The target was protein ApaG from Maricaulis maris. Its binding site was a face of β-strands and the neighbouring loops, with a hydrophobic patch bordered by charged side chains.

Target sequence: MYEHESCGVRISVSPDYLEDESTPEEGRFVWAYTIEIENTGKQPVQLIARKWMITDANGRTEHVQGMGVIGEQPVIEPGGRFRYTSGAPLPTPSGFMSGSYEMRRGDGESFAATIPDFSLDRPSDRLWLH

The starting design was a helical minibinder of 64 residues: SKQERLIRILVKLYKIGGNDDVIYDAIDMFKEMGWFDGFSDEEFEEVLKEAKEIFEELKKEKEQ

Predicted starting complex, target first:
């Protein structure tokens, strides 16, 4: 699990390799990632947009951005949490993701909440490297 | 098949997260990473339709 807190927002990321959904012989590797966003500040915050960078083991980077997450622009009250799961594919057995959410506070201030960088790797490869 | 694989992935993500709107977020990622290259608009829509139908069945099972 990866975690970072900044600007009154704590973001946790838990990536999971989906072995049964991957076909390594075809160069198809899939992860789920579960994100929890906690408002540790004193005002409501709204998630407005997301930006992702996905980098594979060959150093190729793709960018994904869009409004909201999972079709929503959730408002998270002070002390509240919002959790969701999505997926990311790679053409290589490893890589990493980085990104941010554009957030807006109840007073109208906009800021970027940094998503902690996280690795996409296979549990078997980690054991093998030991 | 490629279509069947994509459907299994979307269903798996739904089962993990419990939110049927996962389809919108995951589709953006998979599209940008090239997983829909070579799909016609009709083939793409069929994947979405089938995934949504399966999500509805899974919701009914949970509510019973």
């Amino acid at each position: 699990m990866y975690e970072h807190e900044s600007c009154g927002v704590r973001i946790s990321v838990s990536p999971d390799y989906l072995e049964d959904e991957s076909t390594p012989e075809e160069g198809r590797f899939v992860w789920a990632y579960t994100i929890e966003i906690e408002n540790t500040g004193k005002q409501p915050v709204q998630l407005i947009a997301r930006k992702w960078m996905i980098t594979d083991a060959n150093g190729r980077t793709e960018h994904v951005q869009g409004m909201g997450v999972i079709g929503e622009q959730p408002v998270i009250e002070p002390g509240g949490r919002f959790r969701y799961t999505s997926g990311a594919p790679l053409p290589t057995p490893s890589g990493f993701m980085s990104g941010s959410y554009e957030m807006r506070r109840g007073d109208g201030e906009s800021f970027a909440a940094t998503i902690p960088d996280f690795s996409l790797d296979r549990p078997s490869d980690r054991l093998w490297l030991h | 098949s490629k279509q069947e694989r994509l459907i299994r992935i979307l269903v798996k993500l739904y089962k993990i997260g419990g939110n049927d709107d996962v389809i919108y977020d995951a589709i953006d990622m998979f599209k940008e990473m090239g997983w829909f290259d070579g799909f016609s608009d009709e083939e793409f829509e069929e994947v979405l339709k089938e995934a949504k139908e399966i999500f509805e069945e899974l919701k009914k099972e949970k509510e019973q």

All structures and outcomes described here were computed, and none was measured in an experiment.

At the start, the binder's first helix laid Ile9, Leu13 and Ile16 against the target. Its second helix placed Met29, Phe30 and Met33 on the hydrophobic patch and pointed Asp25 and Asp28 at the target's Arg50. Each round introduced mutations into the best design so far, called the template.

In round 1, the binder with V22L, D28E and W35R was predicted to underperform the template. Trp35, in the loop after the binder's second helix, had rested on the target's Arg28, Val30 and Pro89. Arginine gave up that packing and sat near the like charge of target Arg60, a plausible cost even though binder Phe36 took over the vacated surface. Binder Glu28 kept the salt bridge to target Arg50, and position 22 remained marginal to the interface. The mutations were dropped.

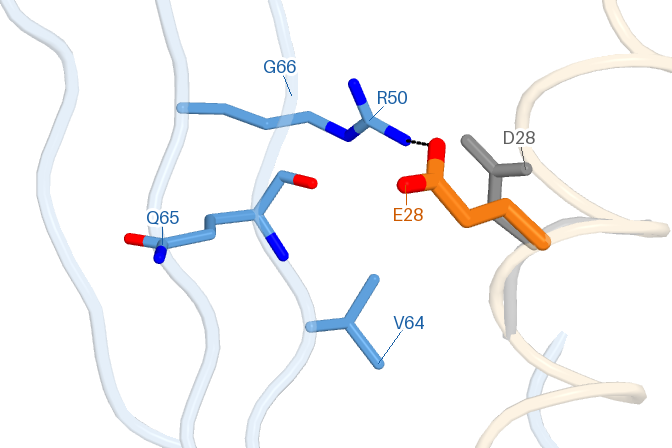
D28E beside target Arg50, Val64, Gln65 and Gly66, with the old side chain in gray, the new one in orange and target residues in blue. Throughout, dashed lines are the polar contacts of just the one model drawn; the text counts only contacts that most of the models share.

Round 2 tried D21N alone, which gave a slightly stronger predicted hit than the template. Asp21, on the binder's second helix, had been close to the target's Glu72, acid against acid. The similarly sized but neutral asparagine hydrogen-bonded to that glutamate and lay against target Ile70. These new contacts probably supplied the small gain, and the design became the template.

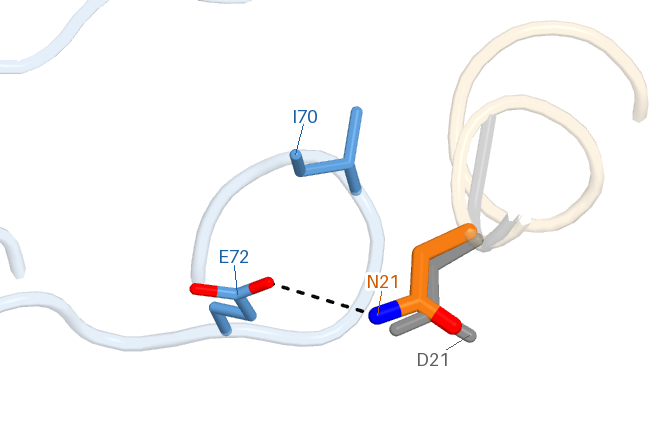
D21N with target Ile70 and Glu72.

In round 3, K12R with D28E was computed to be binding-neutral. On the binder's first helix, Arg12 retained lysine's packing against target Leu18 and Glu21 and added a salt bridge to the latter. Binder Glu28 paired with target Arg50 as the aspartate had. Some packing against target Ile70 and Tyr33 was lost elsewhere, perhaps offsetting the new bridge, and the template stood.

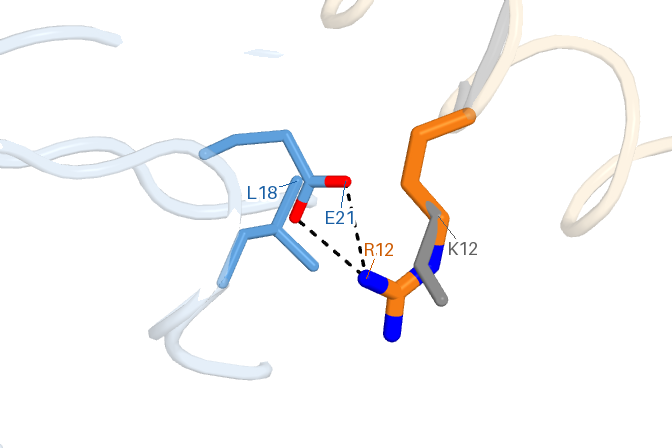
K12R with target Leu18 and Glu21.

The round 4 binder, with K12L and W35E, was predicted to match the template. Leucine covered the same target residues as the lysine it replaced. Binder Glu35 lost the tryptophan's contact with target Val30, but still touched Pro89 and formed a salt bridge with Arg28 on the target. A charge pair may thus have compensated for the missing ring. Neither mutation was kept.

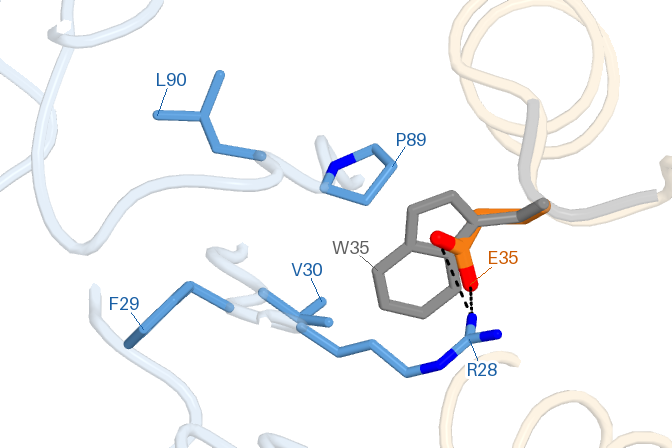
W35E with target Arg28, Phe29, Val30, Pro89 and Leu90.

Round 5 combined N21E and D28W, giving a modelled hit comparable to the template. Binder Glu21 put a negative charge back beside target Glu72, while Trp28 exchanged the salt bridge to target Arg50 for a hydrogen bond to the backbone of target Gln65. New packing of binder Val22 against target Val69 and Tyr84 may have helped, or both electrostatic costs may simply have been small. The template was unchanged.

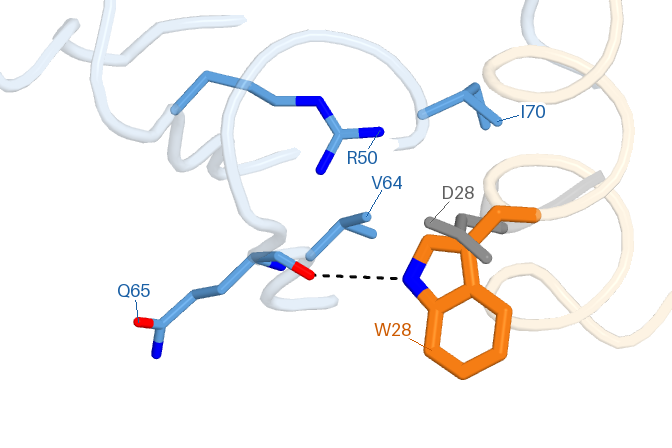
D28W with target Arg50, Val64, Gln65 and Ile70.

In round 6, R5F, E32H and W35V together were a predicted loss for binding. Binder Phe5 lay against target Arg28 and Val30 but could not replace arginine's salt bridge to target Glu26. The small Val35 reached only Pro89 of the tryptophan's target partners. These losses apparently outweighed any benefit from E32H removing an acid near target Glu62, and the set was discarded.

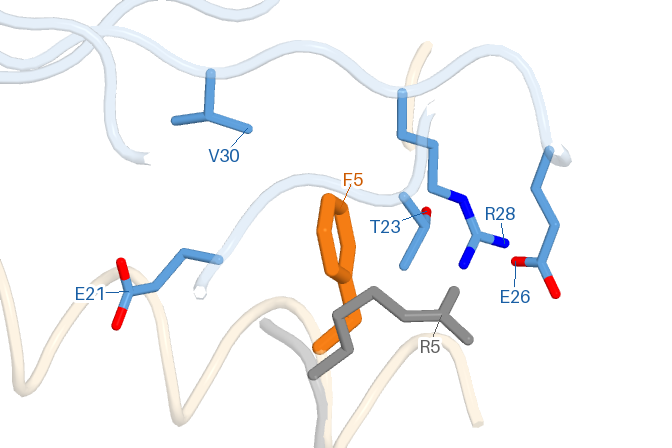
R5F with target Glu21, Thr23, Glu26, Arg28 and Val30.

In round 7, the binder with M33Y was expected to bind about as well as the template. Tyrosine preserved methionine's contacts with target Ile54, Glu62, Pro89 and Leu90 and extended to Pro91. The site seemed to have room for an aromatic ring without rewarding the extra reach, so the binder kept Met33.

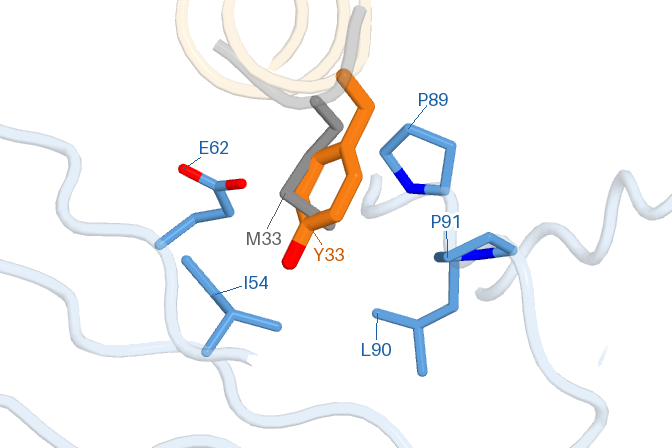
M33Y with target Ile54, Glu62, Pro89, Leu90 and Pro91.

Round 8 paired E32T with W35E and produced a weaker predicted hit than the template. Binder Thr32 stayed against target Val64 and removed the like-charge pairing with target Glu62. Binder Glu35 touched only target Pro89, without the salt bridge seen in round 4. Uncompensated loss of the tryptophan's packing was therefore the likelier cause, although the mutations were not tested singly. Both were dropped.

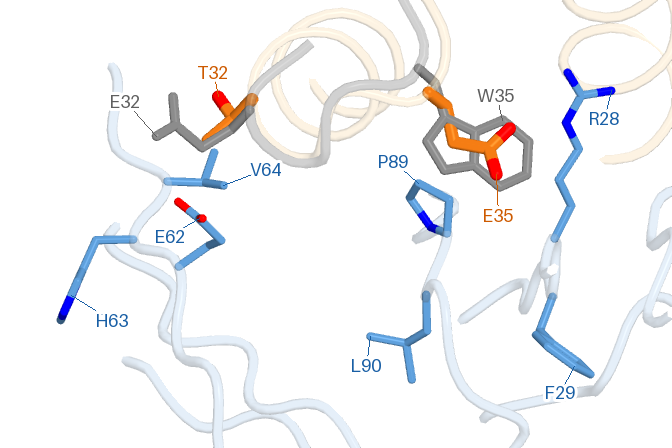
W35E and E32T with target residues including Arg28, Val30, Glu62, Val64 and Pro89.

In round 9, K2M, N21K and Y24F were a computed gain for binding. Binder Met2 lay against target Arg28, where lysine had brought a like charge. Binder Lys21 formed a salt bridge with target Glu72 while staying in contact with target Ile70. Binder Phe24 settled onto target Gly71, which the tyrosine had only grazed; glycine leaves its backbone accessible to a flat ring. Any of these could have contributed, and all three entered the template.

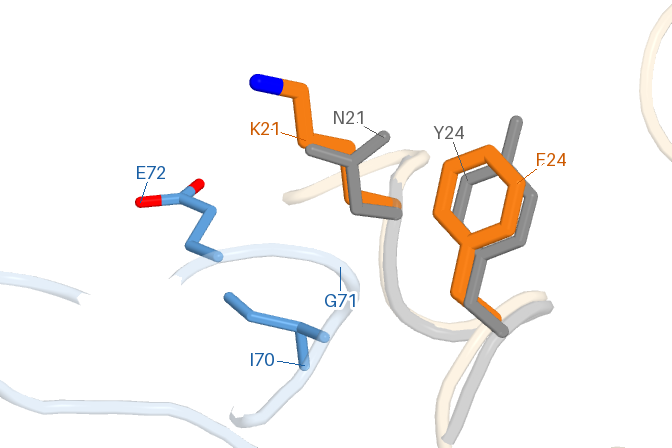
N21K and Y24F with target Ile70, Gly71 and Glu72.

In round 10, the binder with K12R and E32T was predicted to outbind the template. Binder Arg12 again bridged to target Glu21, and Thr32 packed against target Glu62 and Val64 without glutamate's opposing negative charge. Both changes plausibly suited these acidic edges of the site. Each had appeared earlier with a different partner and brought no improvement, so neither could be credited alone. The pair was carried forward.

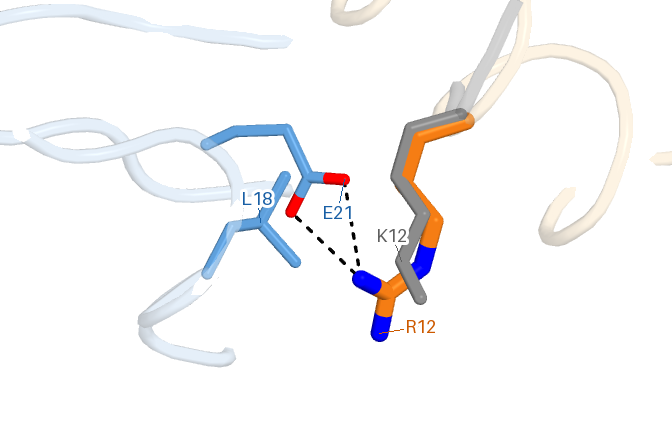
K12R beside target Leu18 and Glu21.

Round 11 introduced L13Y, A26Q and D28W, yielding a far weaker modelled hit than the template. Binder Leu13 and Ala26 had sat close to the target strand carrying Ser86 and Gly87. Their larger replacements made hydrogen bonds to the target backbone, tyrosine at Trp31 and glutamine at Gly87, while binder Trp28 lost the salt bridge and found no stable partner. The contacts alone did not explain so large a drop. Since D28W had been tolerated in round 5, crowding or burial of polar groups against the strands seemed the likelier cause. None was retained.

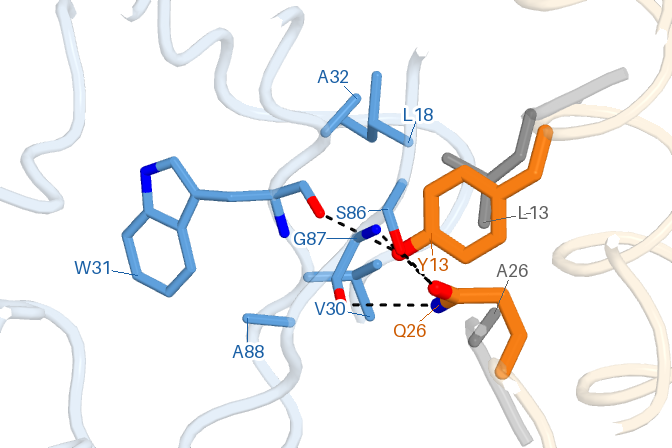
L13Y and A26Q with target residues including Leu18, Trp31, Ala32, Ser86 and Gly87.

In round 12, M2R with D28E was predicted to be neutral for binding. Binder Arg2 traded methionine's packing on target Arg28 for a like charge beside it, and binder Glu28 only brushed target Arg50 and Val64. That both interactions could go at little cost suggested that neither was central. The template stayed as it was.

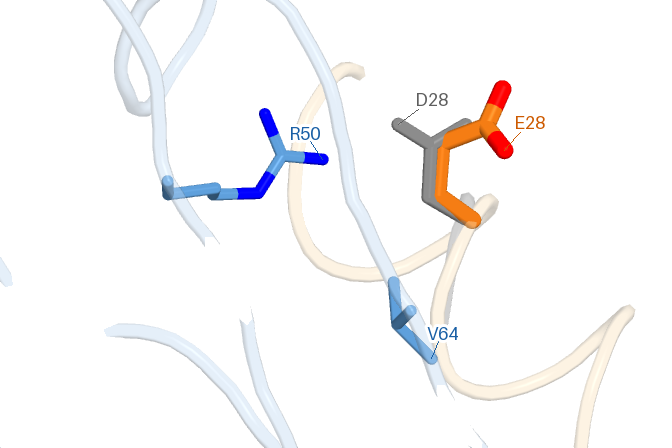
D28E with target Arg50 and Val64.

In round 13, the binder with V22S and D25F was predicted to underperform the template by a wide margin. Binder Asp25 had made a salt bridge to target Arg50 and hydrogen bonds to target Ser86 and the Ile70 backbone. Phenylalanine could make none of these and instead lay against the target's Arg50, Trp52 and Val64 through Gly66. Binder Ser22 gained hydrogen bonds to target Thr85 and Ser86. Loss of the aspartate's polar network was the most plausible cause, though it was not isolated, and both mutations were rejected.

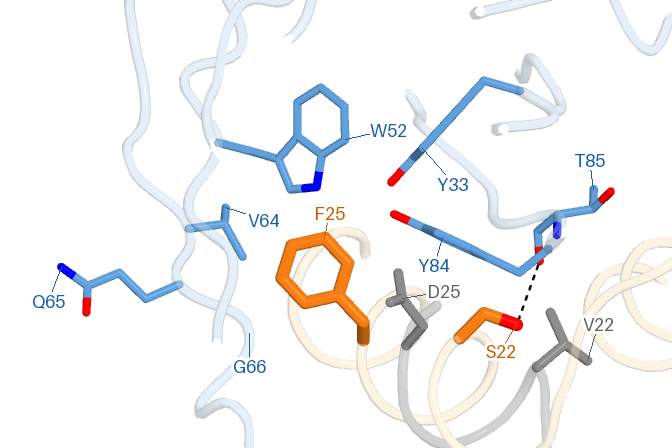
D25F and V22S with target residues including Trp52, Val64, Gln65, Tyr84 and Thr85.

Round 14 tried R8K, D28E and K52R, giving a predicted hit on a par with the template. Binder Lys8 touched target Glu21 and hydrogen-bonded to the backbone of target Asp20. Binder Glu28 exchanged its salt bridge for contact with target Val64, and binder position 52 had no lasting target contact as either residue. These changes seemed either minor or mutually cancelling, and none was adopted.

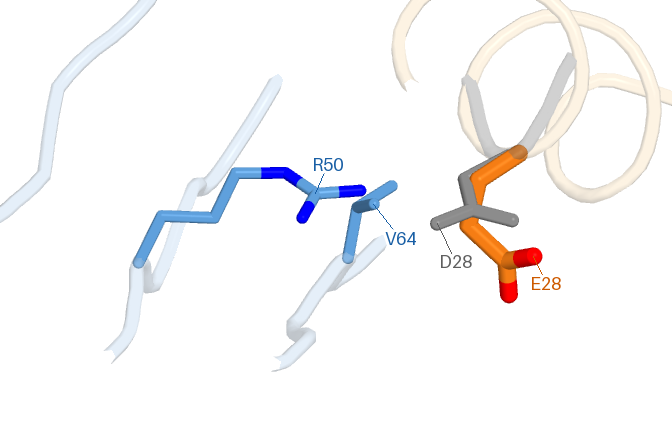
D28E beside target Arg50 and Val64.

The best design overall came from round 10 and was predicted to bind far better than the start. It carried K2M, K12R, D21K (by way of asparagine), Y24F and E32T.

Final sequence: SMQERLIRILVRLYKIGGNDKVIFDAIDMFKTMGWFDGFSDEEFEEVLKEAKEIFEELKKEKEQ

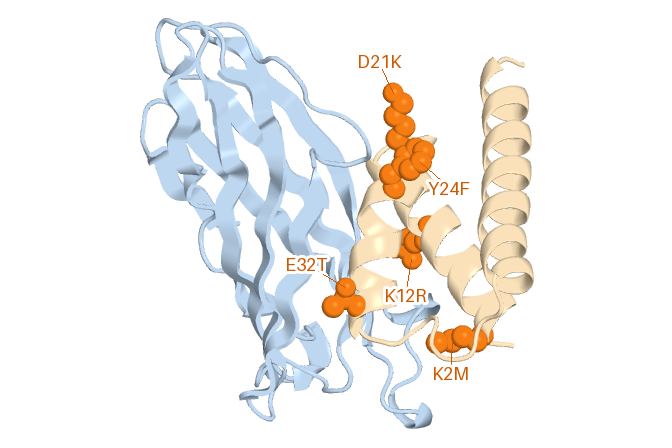
The whole final complex, with the target in pale blue, the binder in pale orange and side chains that differ from the start as orange spheres.

The predictions favored a binder that kept a hydrophobic core on the target's strands, made of Ile9, Leu13, Ile16, Met29, Phe30 and Met33, with tyrosine tolerated at 33. Among these, only positions 13 and 33 were varied. The best designs also kept a small Ala26, an Asp25 linking target Arg50, Ile70 and Ser86, and a broad Trp35 over target Arg28, Val30 and Pro89. Binder position 28 was more forgiving.

Around that core, predicted gains came mostly in combinations that suited the target's edges: arginine at binder position 12 facing Glu21, asparagine or lysine at 21 facing Glu72, neutral threonine at 32 beside Glu62, methionine at 2 on Arg28 and phenylalanine at 24 on Gly71. The predictions argued against designs with bulky polar side chains at 13 and 26, a hydrophobic ring in place of Asp25, or a replacement for Trp35 that made no compensating interaction.